Designing a minibinder against bacterial peptide-methionine (S)-S-oxide reductase

The site posed a mixed chemical problem: exposed aromatic rings, which suit nonpolar partners, lay among arginines and lysines, which are costly to bury without a countercharge. The target was bacterial peptide-methionine (S)-S-oxide reductase, an enzyme that repairs oxidized methionine.

Target sequence: MAKVGFGGGCHWCTEGVFQALRGVTQVDQGFLQSMAPADTWAEGVIVTFDPTVIGLTTLSEVHLRTHSATRARSLQSKYRSAIYIFEESQRHEAEQAVARLGEESSETVHTLVLSFAGFKASDARYQNYYRTDPSRPFCQRYIDPKLAYIRQHYSAFALPR

Starting binder, helical and 89 residues long: MSADEIFEKYKEIFKELAKKYKIDEEEAVSAFRTFIEEDADDLSDEALDEFIKAFLSFAKEDGVSKEDLKKIKKELKELKKEIKEALKQ

A model of the two together, with the target as the first chain:
Amino acid sequence: MAKVGFGGGCHWCTEGVFQALRGVTQVDQGFLQSMAPADTWAEGVIVTFDPTVIGLTTLSEVHLRTHSATRARSLQSKYRSAIYIFEESQRHEAEQAVARLGEESSETVHTLVLSFAGFKASDARYQNYYRTDPSRPFCQRYIDPKLAYIRQHYSAFALPR
Amino acid sequence: MSADEIFEKYKEIFKELAKKYKIDEEEAVSAFRTFIEEDADDLSDEALDEFIKAFLSFAKEDGVSKEDLKKIKKELKELKKEIKEALKQ
């Protein structure tokens, strides 16, 4: 099993996205930090995955295409857009995913590749936000379209609804 | 005003509204932040109405009375006008 962190946008939305992917075995919803100067806590998730089923490139692409990766944010924002690597061997692959999105987009991609330095979980009441009640208007407006995108463009990795 | 400036300006208003009616403050602020990040550049009445719907859903889940839901909806519609005007600047 391998681990990678993702931040950017709402961590409830990010949780729902990664819980919908084959090969993802656990999603920990909370707040992530890197080392200074990116040591402020930002919304995000830790994804535990089987690299024989789904790779870091696919996970990174899904994240980049399902949050506002082109929106500029301060490095210290609670909504920092980042891929948090757990091992230096992951850095090049994550950076390539960001670069590829930048090549295909007319806008600057602001997602950072940062070293993981810490995690703290969200309050238990917010865990599994989508799975607890997918009928919520928030889930329908902001999460369902991302899951539809995964079913359309990443069908090999999309879990059934 | 930029979307981030509008978020910072109105964030406290949404927190106080949630506090007044005993709605979960984090859900209220998170819904507004998500609206800012994903809908504010479109600035459509539909996007704002969906945000209001999400906010009212949180209130209903937290047990807010039907009478108070009407008051909240009225306050949110007034706030919608303010936010729309601020986003146009």
């Amino acid at each position: 099993m391998a681990k990678v962190g993702f931040g950017g946008g709402c961590h409830w939305c990010t949780e729902g996205v990664f819980q919908a992917l084959r090969g993802v075995t656990q999603v920990d919803q909370g707040f992530l930090q890197s080392m200074a100067p990116a040591d402020t806590w930002a919304e995000g998730v830790i994804v535990t995955f089987d690299p024989t089923v789904i790779g870091l490139t696919t996970l990174s692409e899904v994240h980049l295409r399902t949050h506002s990766a082109t929106r500029a944010r301060s490095l210290q924002s609670k909504y920092r857009s980042a891929i948090y690597i757990f091992e230096e061997s992951q850095r090049h692959e994550a950076e390539q995913a960001v670069a590829r999105l930048g090549e295909e987009s007319s806008e600057t991609v602001h997602t950072l590749v940062l070293s993981f330095a810490g995690f703290k979980a969200s309050d238990a009441r917010y865990q599994n936000y989508y799975r607890t009640d997918p009928s919520r208007p928030f889930c329908q407006r902001y999460i369902d379209p991302k899951l539809a995108y995964i079913r359309q463009h990443y069908s090999a990795f999309a879990l059934p609804r | 005003m930029s979307a981030d400036e509008i978020f910072e300006k109105y964030k406290e208003i949404f927190k106080e509204l949630a506090k007044k009616y005993k709605i979960d403050e984090e859900e209220a602020v998170s819904a507004f932040r998500t609206f800012i990040e994903e809908d504010a550049d479109d600035l459509s009445d539909e996007a704002l109405d969906e945000f209001i719907k999400a906010f009212l859903s949180f209130a209903k889940e937290d047990g807010v009375s039907k009478e108070d839901l009407k008051k909240i909806k009225k306050e949110l519609k007034e706030l919608k006008k303010e936010i729309k005007e601020a986003l146009k600047q």

Every structure and effect described here was computed rather than measured. Each variant was compared with the parent sequence, meaning the best design up to that point, and only improvements were carried forward.

Predicted affinity following E37D/D41Y turned out about unchanged. In binder helix 2, the shorter Asp37 kept the salt bridge to target Arg73 and the backbone hydrogen bonds to Ser68 and Arg71. In the following loop, Tyr41 rested against target Arg71 in place of a salt bridge.

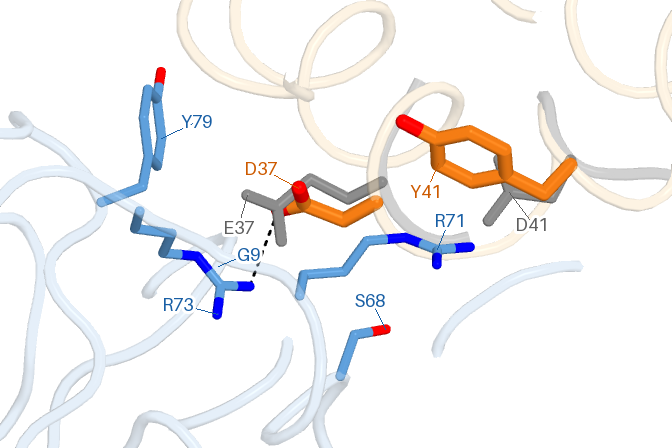
E37D/D41Y near target Ser68, Arg71 and Arg73, with old side chains gray, new ones orange and target residues blue. These views use one predicted model apiece and draw its polar contacts as dashes; only those that persist from model to model count as bonds in the text.

The affinity prediction for F35M/E38L was a decline from the parent sequence. Both new helix 2 residues lay against target Tyr142, but Leu38 could not pair with target Lys146. Binder Asp39 also lost target Tyr142, and Asp41 its bridge to Arg71, suggesting that nonpolar contact did not repay the polar losses.

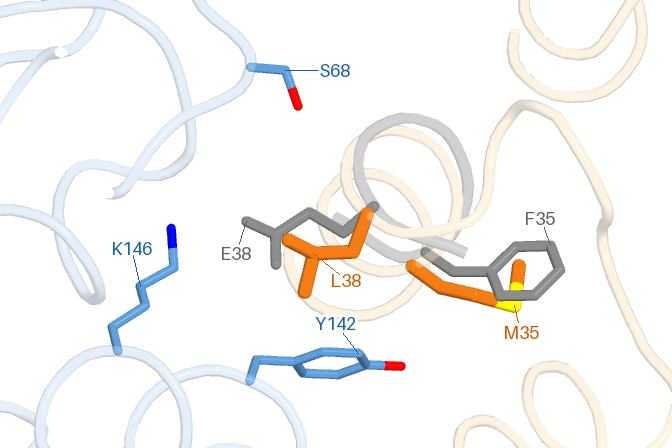
F35M/E38L with target Ser68, Tyr142 and Lys146.

In the I36R/E37Q/K53Y variant, modelled recognition of the target was far poorer. No reliable pose emerged, so contacts could not explain it. Adding a cation and removing an acid beside target Arg71 and Arg73 plausibly caused repulsion, whereas binder Lys53 had only grazed target Pro137.

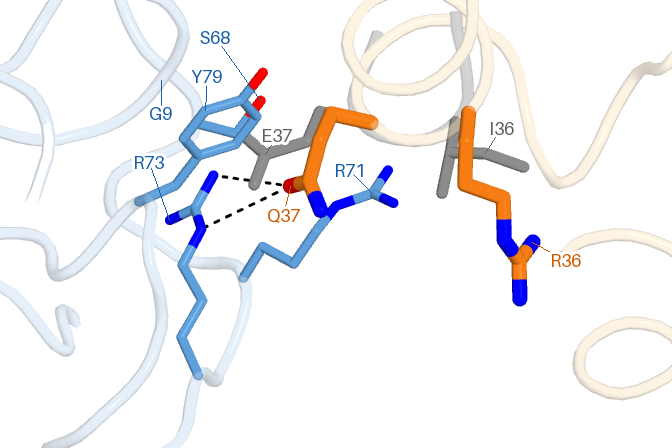
I36R/E37Q with target Ser68, Arg71 and Arg73.

Against the parent sequence, D4R/D39N was predicted to give a much poorer binder, again without a dependable pose. Binder Asp39 had bonded to target Arg141 and Tyr142, while Asp4 in helix 1 had brushed Arg71. Losing both acids probably suited this basic surface badly.

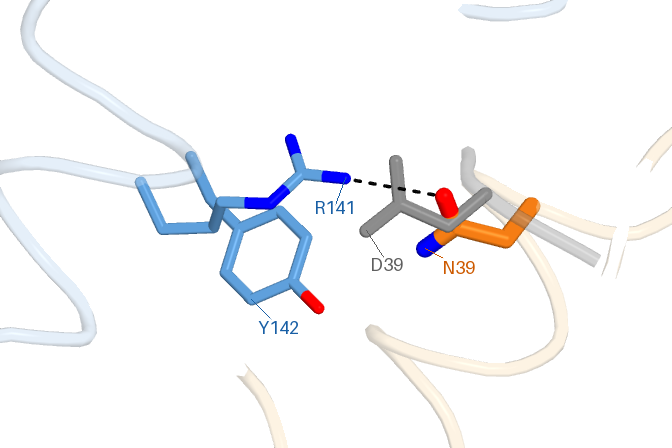
D39N beside target Arg141 and Tyr142.

E37D/K53N made the modelled binding neither tighter nor looser. Binder Asp37 paired with both target Arg71 and Arg73, and Asn53 in helix 3 remained as peripheral to target Pro137 as the lysine had been.

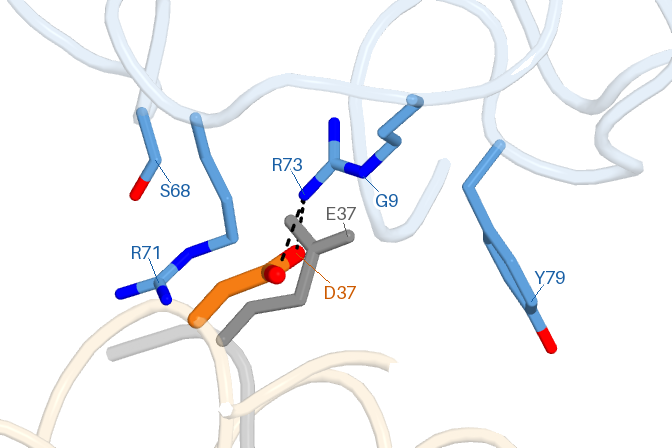
E37D among target Ser68, Arg71 and Arg73.

Computed affinity following A31F/E37D/E38D turned out higher. In helix 2, Ala31 had touched target Phe138, and binder Phe31 now reached Trp12 as well. Binder Asp37 bridged target Arg71 and Arg73, while Asp38 retained Tyr142 and Lys146. Binder Glu27 and Ser30 gained hydrogen bonds to target His11 and Glu43, respectively. Fuller aromatic packing was a plausible cause, though no edit was isolated. This variant became the parent sequence.

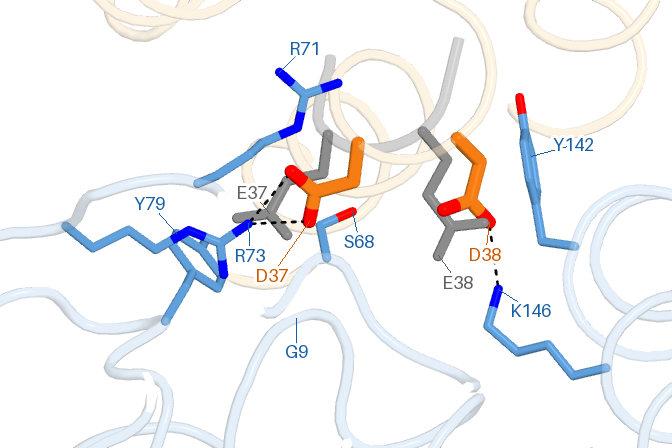
E37D/E38D with target Arg71, Arg73, Tyr142 and Lys146.

The affinity prediction for A54D/E61S showed no real departure from the parent sequence. In helix 3, Ser61 gave up the salt bridge to target Arg136, while Asp54 traded packing against Pro137 and Phe138 for a bridge to Arg141. The pose shifted, and gains may have offset losses.

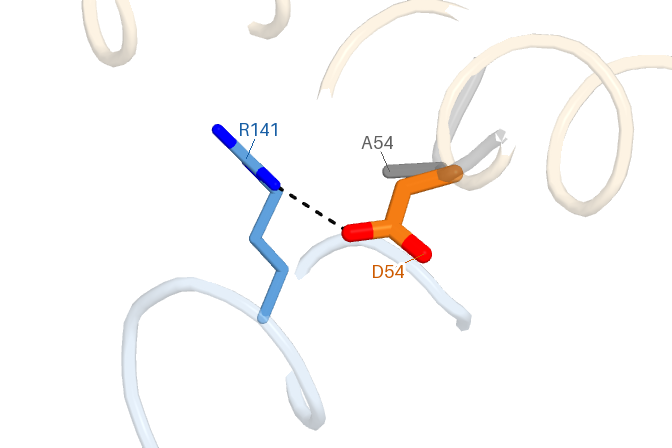
A54D beside target Arg141, with the old binder laid onto the new pose.

In the D39G/E61Q variant, predicted recognition was poorer. Binder Gly39 had no side chain to hold target Arg141 and Tyr142, neutral Gln61 lost the bridge to Arg136, and the pose moved. Removing both charge pairs probably contributed.

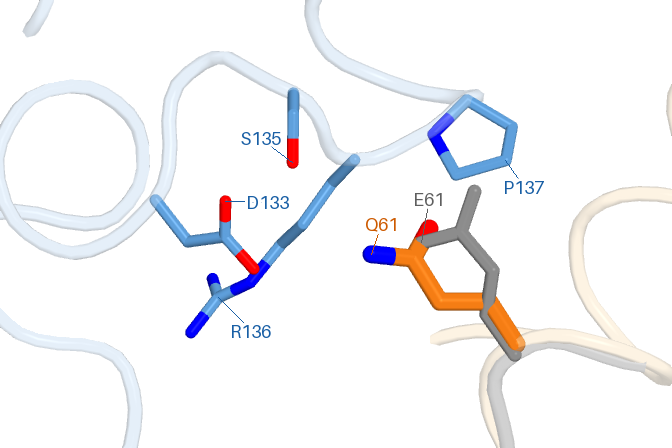
E61Q near target Asp133, Arg136 and Pro137, with the old binder laid onto the new pose.

Against the parent sequence, E50Q/E61L was predicted to leave a weaker binder. In helix 3, Gln50 still leaned on target Arg141, but Leu61 made no lasting contact. Losing the bridge to target Arg136, with no new one in exchange, seemed the likelier cost.

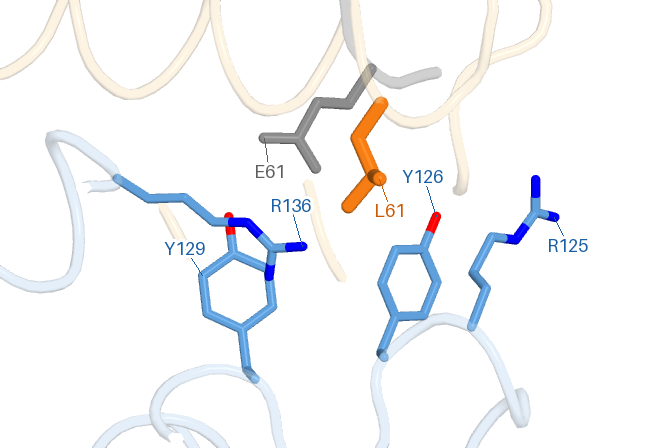
E61L with target Tyr126, Tyr129 and Arg136.

D41E/E50I left the expected binding about as tight as before. Binder Glu41 slipped out of the loop's salt bridge to target Arg71, and Ile50 preserved packing against Arg141. Neither that bridge nor the charge at position 50 appeared essential.

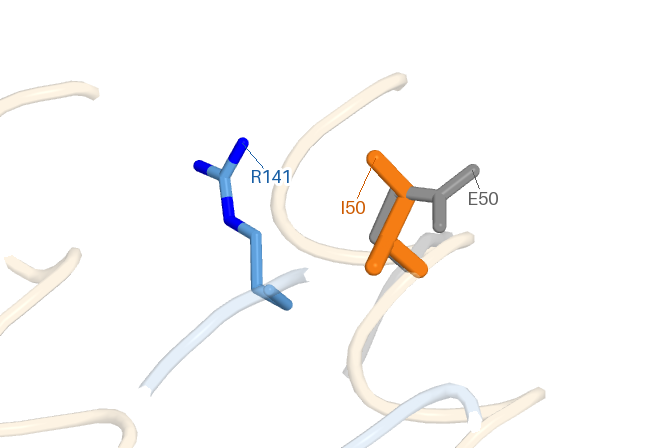
E50I beside target Arg141.

Predicted affinity following E26T/T34R turned out far lower. Binder Thr34 had sat against target Phe138 and Tyr142. Arg34 kept both and reached Cys13, but brought positive charge close to target Lys146. Binder Thr26 meanwhile exchanged a bridge to target Lys78 for contact with the target's Phe31. Both electrostatic changes in helix 2 may have hurt.

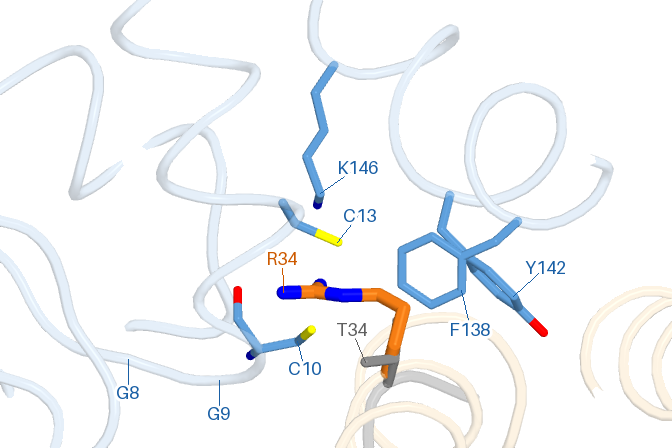
T34R among target Cys13, Phe138, Tyr142 and Lys146.

The affinity prediction for D37F/F58L/E61D was a steep decline. Binder Phe37 lay against target Arg71 without the aspartate's salt bridges or backbone hydrogen bonds, and the smaller Leu58 scarcely reached target Trp12 and Tyr126. Because Asp61 still paired with target Arg136, the other two edits seemed more responsible.

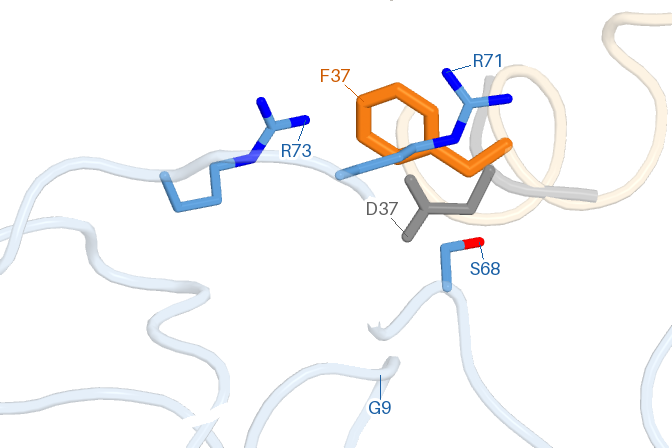
D37F with target Ser68, Arg71 and Arg73.

In the E27W/I36Q/F58M variant, computed recognition was much poorer. Binder Trp27 stayed against target Trp12 and Tyr126 but lost the hydrogen bond to His11, and Met58 held Trp12 without Tyr126. Binder Gln36 kept its backbone bond to target Arg71, although neighboring Asp37 lost its own. These costs could not be separated.

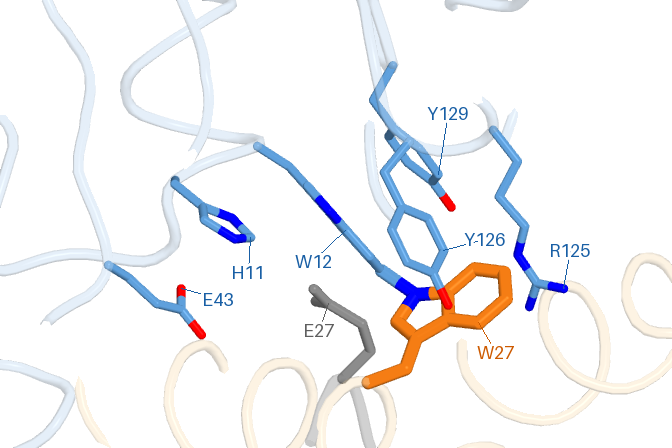
E27W near target His11, Trp12 and Tyr126.

Against the parent sequence, T34L/S57L/E61F was predicted to give a poorer binder. Leu34 added contact with target Cys10, Leu57 drew away from Pro137, and Phe61 replaced the Arg136 salt bridge with packing along target Ser135 to Pro137. The pose shifted, and links to target Lys78 and His11 disappeared. Extra hydrophobic surface apparently did not compensate.

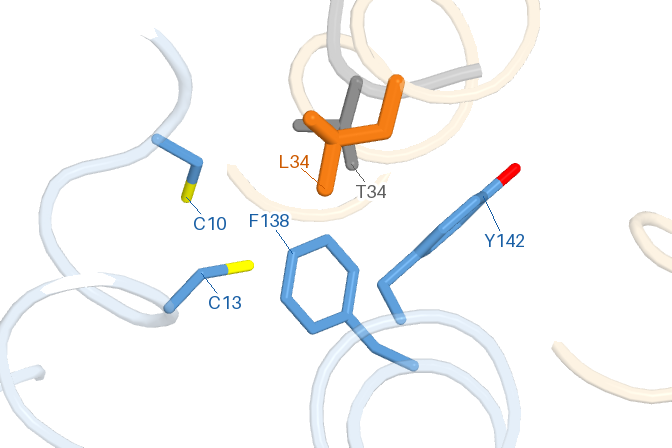
T34L among target Cys10, Cys13, Phe138 and Tyr142.

S30W/D37N made the modelled binding far looser. Binder Ser30 had hydrogen-bonded to target Glu43 and Tyr79, whereas bulky Trp30 pressed against Trp12 and Glu43 in an altered pose. Binder Asn37 offered target Arg73 a hydrogen bond but could form no salt bridges. Either the added bulk or the missing charge could have been responsible.

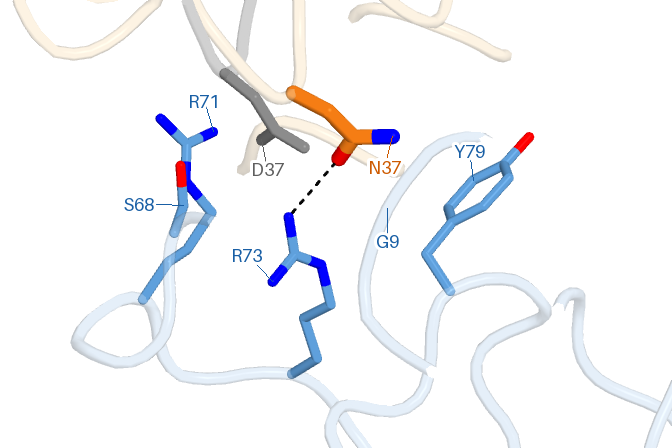
D37N with target Ser68, Arg71, Arg73 and Tyr79.

Computed affinity following D62E/K77E turned out higher. In helix 3, Glu62 kept the salt bridge to target Arg125 and, being a methylene longer, also packed against and hydrogen-bonded to Tyr126, while binder Asp24 lost its hydrogen bond to that tyrosine. Position 77 in helix 4 had no stable contact before or after. The added reach seemed the likelier cause, although a more negative overall charge may have helped. This variant became the parent sequence.

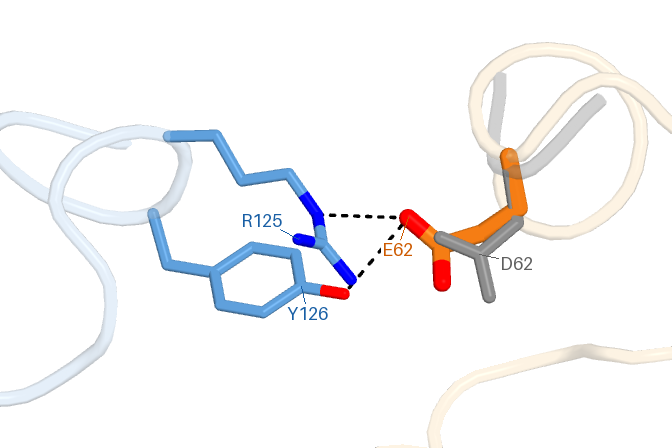
D62E beside target Arg125 and Tyr126.

The affinity prediction for E27K/D38H was essentially level with the parent sequence. Despite its reversed charge, binder Lys27 kept the bond to target His11 and the packing against Trp12 and Tyr126, and it removed a like-charge approach to Glu43. Binder His38 lost the bridge to target Lys146 but bonded to the backbone of Arg141, perhaps an even exchange.

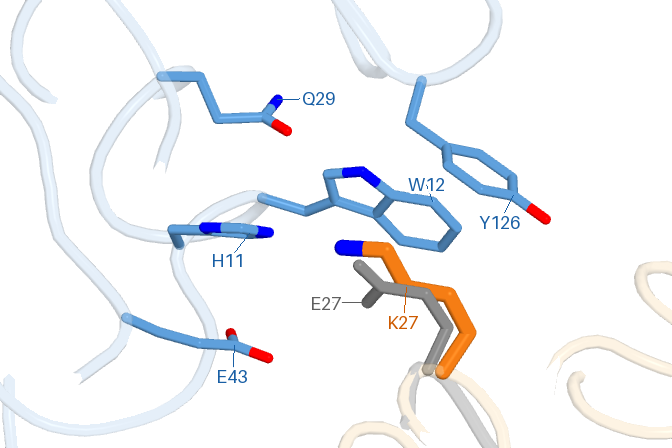
E27K near target His11, Trp12, Glu43 and Tyr126.

In the R33K/F35Y/D37S variant, predicted recognition was far poorer. Binder Lys33 still lay against target Tyr79, and Tyr35 remained marginal to Tyr142. Binder Ser37 preserved the backbone bonds but lost the bridges to target Arg71 and Arg73, which pointed to the missing carboxylate as the main cost.

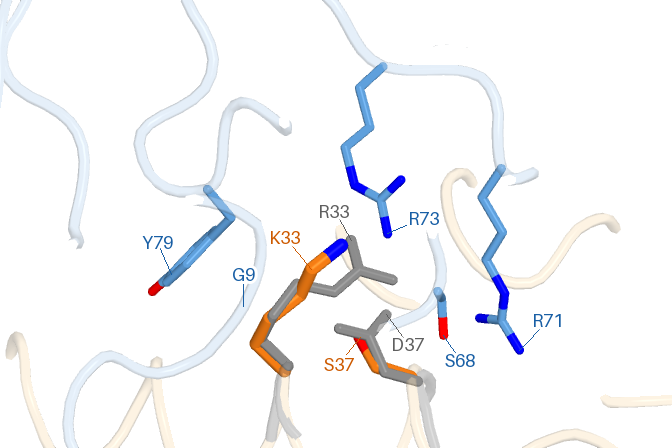
R33K/D37S with target Ser68, Arg71, Arg73 and Tyr79.

The best design overall carried A31F/E37D/E38D/D62E/K77E and was predicted to bind far better than the starting binder.

Final sequence: MSADEIFEKYKEIFKELAKKYKIDEEEAVSFFRTFIDDDADDLSDEALDEFIKAFLSFAKEEGVSKEDLKKIKKELEELKKEIKEALKQ

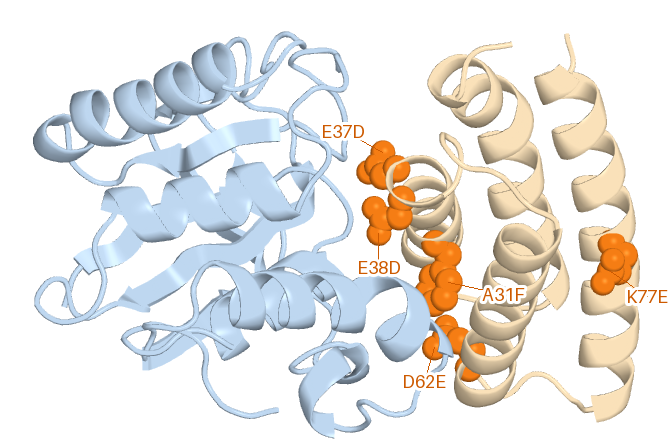
The final complex, with the target pale blue, the binder pale orange and side chains that differ from the start as orange spheres.

The predictions favored a binder whose helices 2 and 3 covered the target's aromatic rings and met the surrounding cations with acids. Since edits always came in groups, preferences at single positions remained inferences. The clearest was Asp or Glu at binder position 37, facing target Arg71 and Arg73. Acids were also favored at binder position 39 for target Arg141, at 61 for Arg136, and at 62 for Arg125, where glutamate reached Tyr126 too. Serine at 61 was tolerated alongside a new acid at 54.

Over the aromatic patch, the predictions favored binder Phe31 against target Trp12 and Phe138, and binder Phe58 against Trp12 and Tyr126, with small polar Ser30 and Thr34 nearby on the binder. Binder positions 27 and 38 accepted other side chains capable of hydrogen bonding, and 41, 50 and 53 showed some latitude. The changes to avoid were removing the acid at 37 or 39, placing arginine near the target's cations, enlarging 30 or 34, giving up the ring at 58, and trading several polar links for hydrophobic bulk.